A minibinder for a Sutterellaceae methyltransferase domain-containing protein

The binder covers a patch of helices and loops on a methyltransferase domain-containing protein from Sutterellaceae, a surface that mixes hydrophobic side chains with polar and charged ones. The structures and binding effects described here, however plausible, are computed predictions and not measurements.

The target's sequence is: MTTAKNGSLPSVSSWVTRFLPAIPRDGGRVLDAACGLGRHSVLAALYGYPVLAVDRDDDFALRASGFPEIEFRKTDLETGSWPLGDELFSGIIVVNYLNRPLFPELVRHLAPGGVLIYQTFTKAHAEANGKPANPDHWLKSGELLTLVSPLTVTAFEEGRAANSFVERIVAVREKDDGEAERFPLAAFP

The 63-residue starting binder is: MKELKITLPNGEPIEAFISSDDDDDDYVEVTIKYKGFTFTLTMEKGDMESYFKGNPLINVTLE

Co-folded model of the target and the binder:
């Protein structure tokens, strides 16, 4: 098992680094939901995306203030109602966070053509590592495929990534006007 | 310490450097200084290569 340098910070997700460019650049912000210390918010900002970063903890607030592209908002996503108003996002990133009732709201608040990038732990991870202990916090096999409905799934993987057992998915809200343009599935070596 | 010269897609330069590169570790630290602030990312070495060097939207020069 490899321990990350500086002891406590998790590494950025390879899934996010791979698929971040699929997020459209022509309008809305990228939502980093349950952003933690903001590692993916910073990645998105460096790529030129405007970001809304939300977390119930304000650990990222000071560092976020250094990025004009990033707005941090201390926010609890588990209050039973969507706390971010009517804004539609060109991309939504969720990593290592699971709240099943949130998925209809994530779907509803993607802009047309918008991209959801989601990765979190499976039951296999909980079994191998003893956490997350709460079954509400790990995915059953194949569950992300169902949870993102009716978005169009463009990429999905389940298995071991380094020392974690995860599902990870990219799903897209189709544009409303029947355009034949498709989201890029660009390969990154 | 290696310096990364990064040019964003909008032409804006940012200062970044590899602040930890242990040969026995699959991870690196990339420190980013931007508009007076400092942020450190821990990345797998392959991700650093893919994100900073291979991405057509970001121009990166290593020194």
């Amino acid at each position: 098992m490899t321990t990350a340098k500086n002891g406590s910070l998790p590494s950025v997700s390879s899934w996010v680094t791979r698929f971040l460019p699929a997020i459209p650049r022509d309008g809305g912000r990228v939502l980093d939901a349950a952003c933690g210390l903001g590692r993916h918010s910073v990645l998105a900002a460096l790529y030129g995306y405007p970001v809304l970063a939300v977390d119930r903890d304000d650990d990222f607030a000071l560092r976020a203030s250094g990025f004009p592209e990033i707005e941090f908002r201390k926010t609890d996503l588990e209050t039973g109602s969507w706390p971010l108003g009517d804004e539609l996002f060109s991309g939504i990133i969720v990593v290592n966070y699971l709240n099943r009732p949130l998925f209809p709201e994530l779907v509803r608040h993607l802009a047309p053509g918008g991209v959801l990038i989601y990765q979190t732990f499976t039951k296999a991870h909980a079994e191998a590592n003893g956490k997350p202990a709460n079954p509400d916090h790990w995915l059953k096999s194949g569950e992300l495929l169902t949870l993102v409905s009716p978005l169009t799934v463009t990429a999905f993987e389940e298995g071991r990534a380094a020392n974690s057992f995860v599902e990870r998915i990219v799903a897209v809200r189709e544009k409303d006007d029947g355009e034949a343009e498709r989201f890029p599935l660009a390969a990154f070596p | 310490m290696k310096e990364l010269k990064i040019t964003l897609p909008n032409g804006e330069p940012i200062e970044a450097f590899i602040s930890s590169d242990d040969d026995d570790d699959d991870y690196v630290e990339v420190t980013i200084k931007y508009k007076g602030f400092t942020f450190t990312l821990t990345m797998e070495k392959g991700d650093m290569e893919s994100y900073f060097k291979g991405n057509p939207l970001i121009n990166v020069t290593l020194e």

The binder's fourth strand lies across the target helix bearing Arg39, Val42 and Leu43 and reaches the target loop at Ser11 and Val12. Neighboring strands meet target Leu46 and the loop from Phe67 to Glu69, while a binder helix and the loop after it touch target Ser14 and Tyr47. Each candidate is made from the best design so far and compared with it.

The first candidate, F37H, changes a fourth-strand phenylalanine that rests against target Gly66. Introducing it leaves the predicted affinity about unchanged. Histidine touches the same glycine, which suggests that either flat ring serves for this contact. The mutation is not kept.

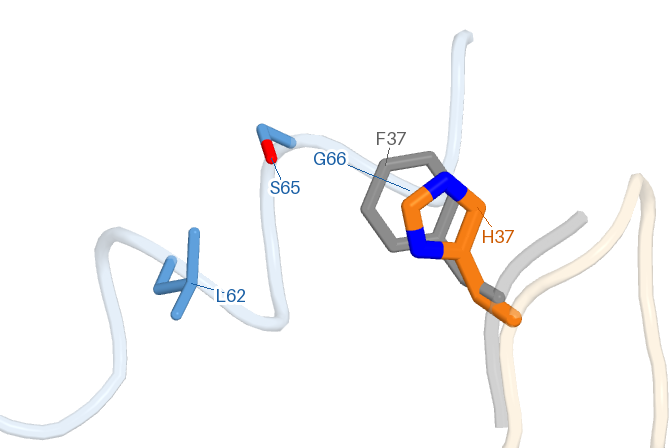
F37H is shown near target Leu62, Ser65 and Gly66, with the old side chain gray, the new one orange and the target's residues blue. Here and below, any dashes link polar atoms that lie close in one sampled model; only those that persist from model to model count as bonds in the text.

Next comes D25N+I32F+E44L+I58M. Binder Ile32, on the third strand, sits against target Leu46. Binder Glu44, on the fourth, grazes target Ser14 and Ala162. In the binder's loops, Ile58 brushes target Tyr47 and Asp25 has no lasting contact. Together the mutations are predicted to make the binder less sticky toward the target, and no reliable bound arrangement emerges. A bulkier Phe32 might crowd the target helix, but this candidate cannot separate the four effects.

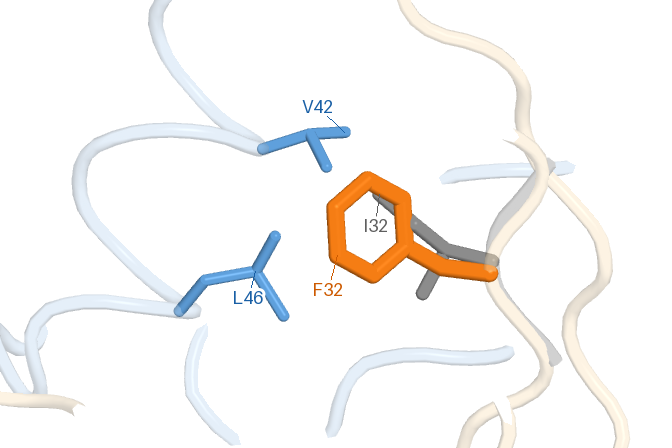
I32F is laid onto the earlier design's pose beside target Val42 and Leu46.

E44N changes only the binder glutamate that skims target Ser14 and Ala162. This variant's predicted engagement with the target fades, and its placement is uncertain. Asparagine is shorter and uncharged, so reach or charge may matter, although so light a contact explains little.

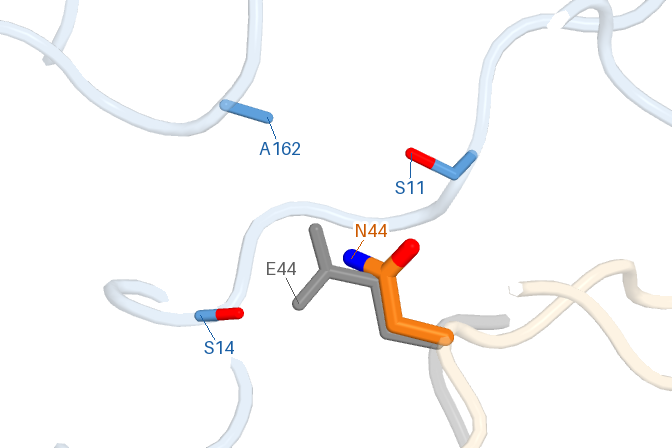
E44N is overlaid on the earlier pose with target Ser11, Ser14 and Ala162.

T42Y replaces a fourth-strand threonine that touches target Ser11 and shares a backbone-to-backbone hydrogen bond with target Val12. The substitution reduces predicted affinity and leaves no well-defined complex. Tyrosine has the same backbone groups, so the likelier trouble is its large ring, which may not fit where the two chains run so close.

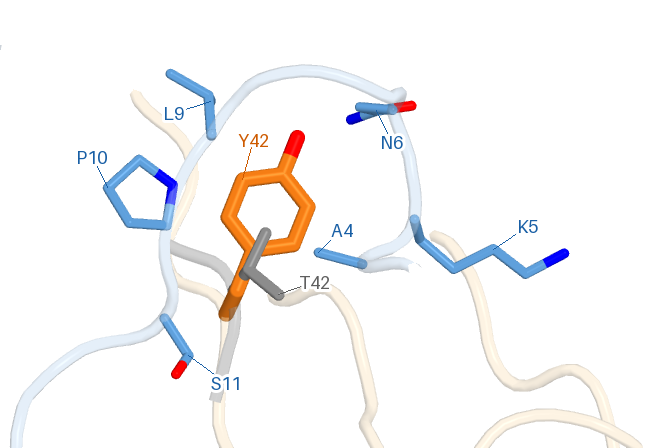
T42Y is placed on the earlier pose near target Asn6, Leu9, Pro10 and Ser11.

F39Q alters the fourth-strand phenylalanine nestled among target Arg39, Val42, Arg63 and Phe67. Relative to the best design so far, it is expected to bind worse. Its new contacts cannot be assigned with confidence. A phenyl ring suits both hydrophobic neighbors and the carbon stems of arginines, and a flexible, polar glutamine probably fills that space poorly.

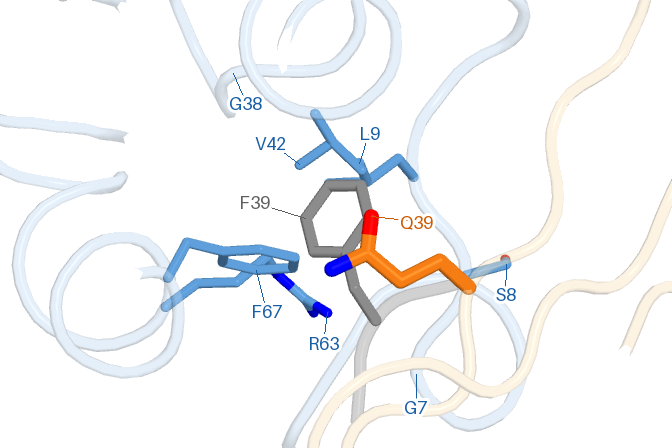
F39Q appears with target residues including Val42, Arg63 and Phe67.

Y27H changes a third-strand tyrosine that leans on target Ser11. Introducing it decreases computed affinity, with no dependable binding position. The smaller histidine may cover the target loop less well, or give less support to the binder's own sheet.

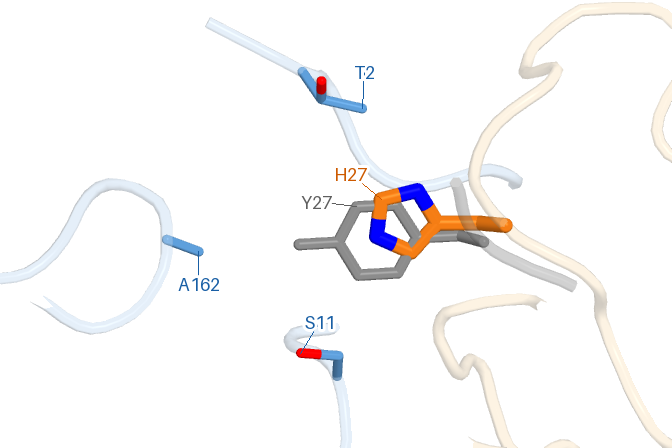
Y27H is superimposed on the earlier pose with target Thr2, Ser11 and Ala162.

L41Q replaces the fourth-strand leucine lying against target Arg39, Val42 and Leu43. In the prediction, it renders the binder less sticky, and the bound geometry is unresolved. The likely cost is placing an amide, which needs hydrogen-bond partners, against a largely nonpolar helix face.

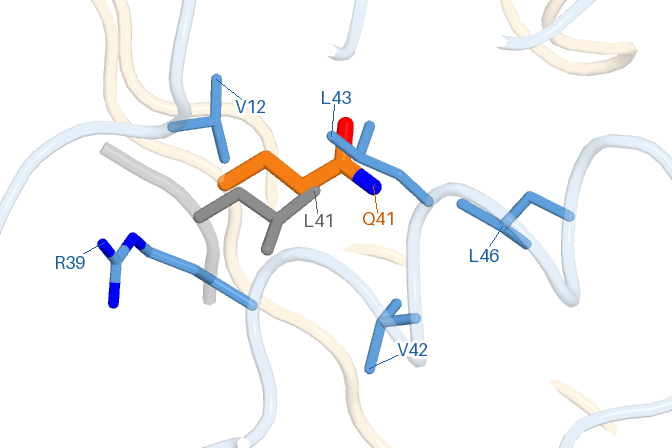
L41Q is laid onto the earlier pose among target Val12, Arg39, Val42, Leu43 and Leu46.

E44L returns to the binder glutamate beside target Ser14 and Ala162, this time with leucine as the only change. Modelled engagement weakens, and the variant finds no clear seat on the target. Both a polar and a hydrophobic replacement now fare worse, which hints that glutamate's carboxylate is useful here.

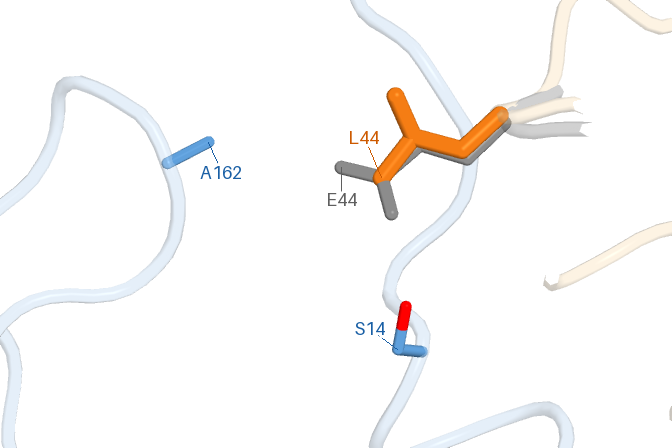
E44L is overlaid on the earlier pose next to target Ser14 and Ala162.

In D22E+Y34F+T40S+L41K, the binder's third-strand Tyr34, which touches target Phe67, Pro68 and Glu69, gives up its hydroxyl, the likely source of a hydrogen bond to Glu69. Binder Leu41 lies on the target helix as before, Thr40 just reaches target Leu9, and the loop residue Asp22 has no steady partner. The combination reduces predicted affinity and yields no trustworthy complex. Lysine at the hydrophobic position 41 is a reasonable suspect given L41Q, as is the missing hydroxyl, but neither is tested alone.

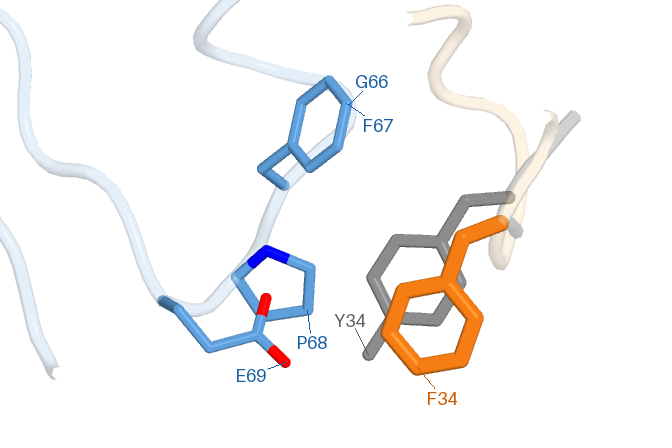
Y34F is placed on the earlier pose with target Gly66, Phe67, Pro68 and Glu69.

P13E swaps a second-strand proline that makes no consistent contact with the target. Against the best design so far, it is predicted to bind worse, and its position on the target is unclear. The contacts do not explain this, though an effect on the binder's fold is possible.

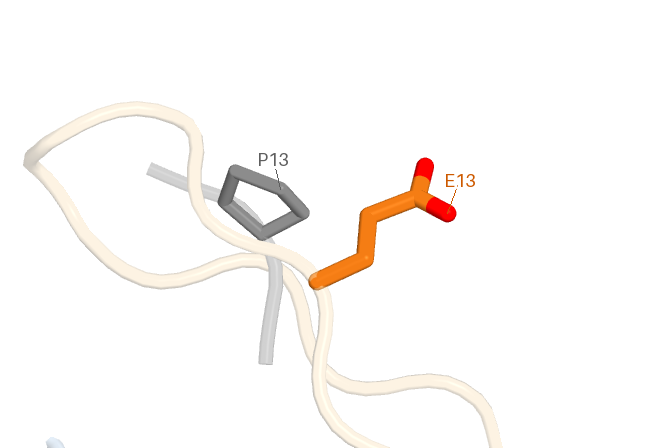
P13E is shown with no target residue close enough to be drawn.

L41Y puts an aromatic ring in place of the binder leucine that meets target Arg39, Val42 and Leu43. Introducing it lowers the expected affinity, and no convincing bound structure results. Tyrosine is larger and has a polar tip. Taken with the glutamine and lysine variants, this suggests a site suited to a moderately sized, wholly nonpolar side chain.

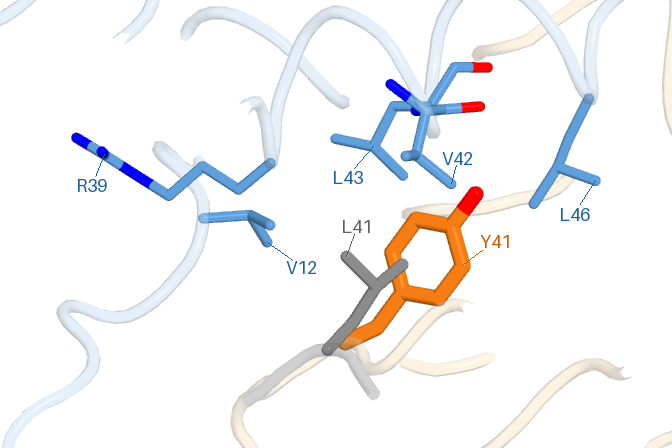
L41Y is superimposed on the earlier pose among target Val12, Arg39, Val42, Leu43 and Leu46.

S50D changes a serine in the binder's helix that has no stable target contact. The mutation makes the modelled binder less sticky and leaves its placement in doubt. Direct contacts offer no explanation. One possibility is repulsion from binder Asp47, a helical turn away, which hydrogen-bonds to target Ser14.

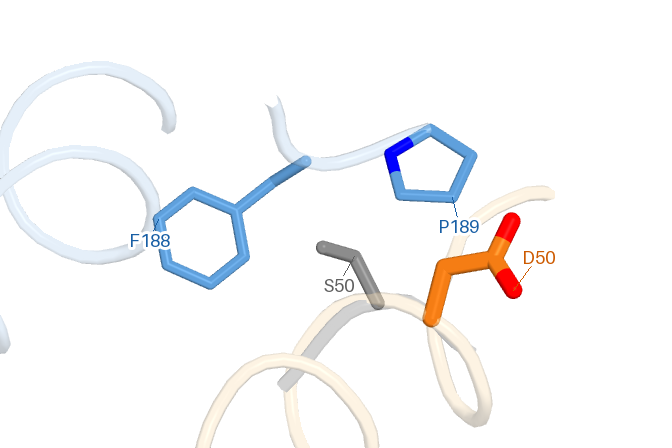
S50D is laid onto the earlier pose near target Phe188 and Pro189.

Y34R, still made from the starting design, replaces the tyrosine that lies along target Phe67 and Pro68 and hydrogen-bonds to Glu69. This variant's predicted engagement intensifies greatly, and it becomes the best design so far. Binder Arg34 still touches Phe67 and Pro68 and now forms a salt bridge with Glu69. Elsewhere, binder Leu41 trades target Leu43 for Val12, binder Tyr51 gains a backbone hydrogen bond to target Tyr47, and binder Ile14 leaves target Leu46. Arginine probably helps because its long stem preserves packing while its positive tip pairs with the acid.

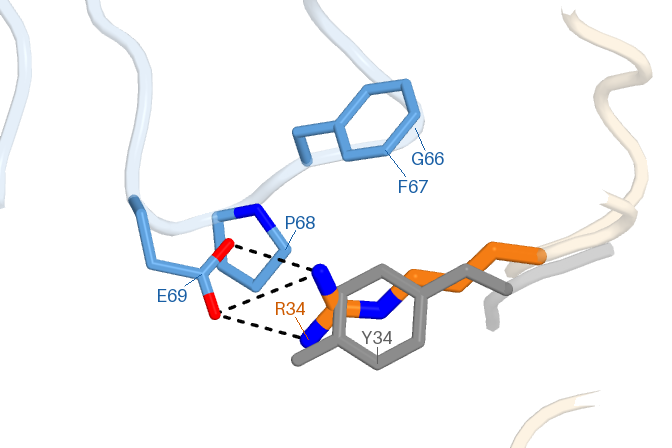
Y34R is shown beside target Gly66, Phe67, Pro68 and Glu69.

With Arg34 in place, I58L changes a binder loop isoleucine that now rests on target Tyr47. The substitution enhances predicted affinity and is carried forward. Leucine touches the same tyrosine, so no new partner accounts for the gain. Its different branching may fit the ring better or ease the loop's conformation.

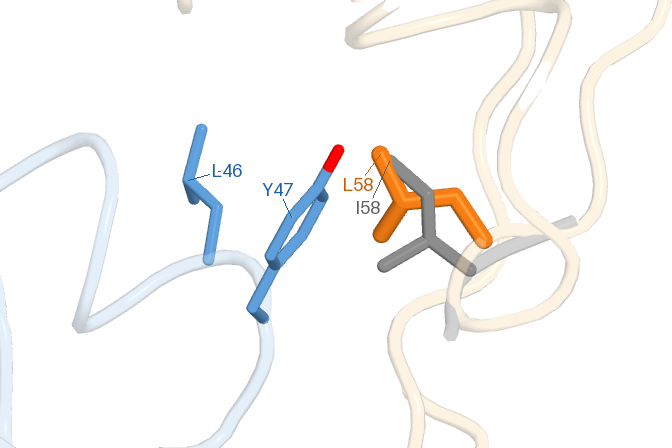
I58L appears next to target Leu46 and Tyr47.

F37V+T38S+T42V+L57F is built on Y34R+I58L. On the binder's fourth strand, Phe37 touches target Gly66, Thr38 has no steady contact, and Thr42 meets target Ser11 and Val12. The binder's loop residue Leu57 lies against target Arg25 and Tyr47. Relative to the best design so far, this candidate is predicted to bind better, and all four mutations are kept.

Binder Val37 now reaches target Arg63 as well as Gly66, and binder Ser38 grazes that arginine. Binder Val42 retains the Ser11 contact and the backbone bond to Val12 while adding target Leu9, and binder Phe57 adds target Pro21 to its partners. Binder Ile32, Lys35 and Phe39 pick up target Phe67, Gly66 and Leu37, respectively, while binder Arg34 loses target Pro68. Broader nonpolar packing is a plausible reason for the gain, but no single mutation can be credited.

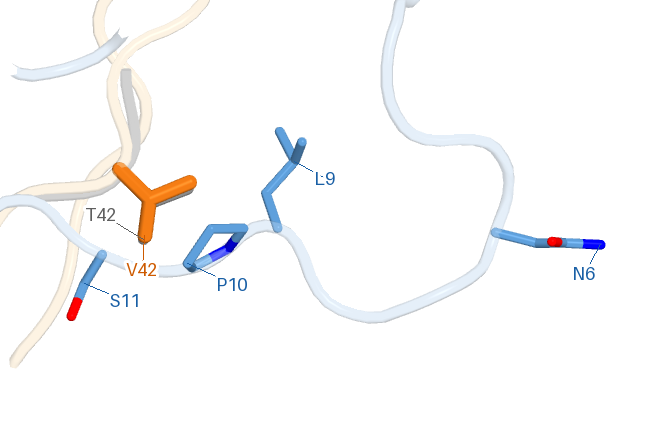
T42V is shown with target Asn6, Leu9, Pro10 and Ser11.

The best design overall is therefore Y34R+F37V+T38S+T42V+L57F+I58L. It is predicted to bind far better than the starting design, with a confidently modelled interface. Its sequence is: MKELKITLPNGEPIEAFISSDDDDDDYVEVTIKRKGVSFTLVMEKGDMESYFKGNPFLNVTLE

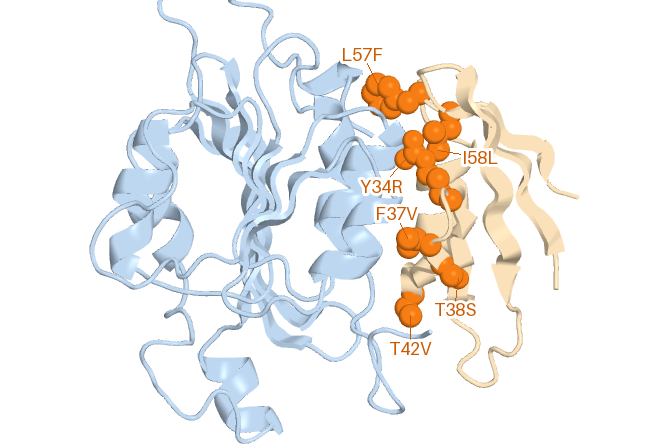
The whole final complex is shown with the target pale blue, the binder pale orange and the side chains that differ from the start as orange spheres.

For this target, the predictions favor a hydrophobic center on the binder: an aromatic Phe39 among target Val42, Arg63 and Phe67, a medium-sized aliphatic Leu41 beside it, and Leu8 and Ile32 over target Leu46. At one edge they strongly favor a long, positive side chain at binder position 34, opposite target Glu69. Around target Tyr47, the preferred design offers aromatic and aliphatic surface through binder Tyr51, Phe57 and Leu58. Along the target's Ser11 loop, the predictions favor keeping binder Tyr27 and a compact, branched residue at position 42, whose backbone bonds to target Val12. Binder Glu44 and Asp47 both hydrogen-bond to target Ser14 in the final model, while binder position 37 appears tolerant of change.

The predictions disfavor polar replacements at binder positions 39 and 41, a bulky tyrosine at 41 or 42, and loss of the glutamate at 44. They also disfavor acids at binder positions 13 and 50, so a residue without steady target contacts is not necessarily free to change.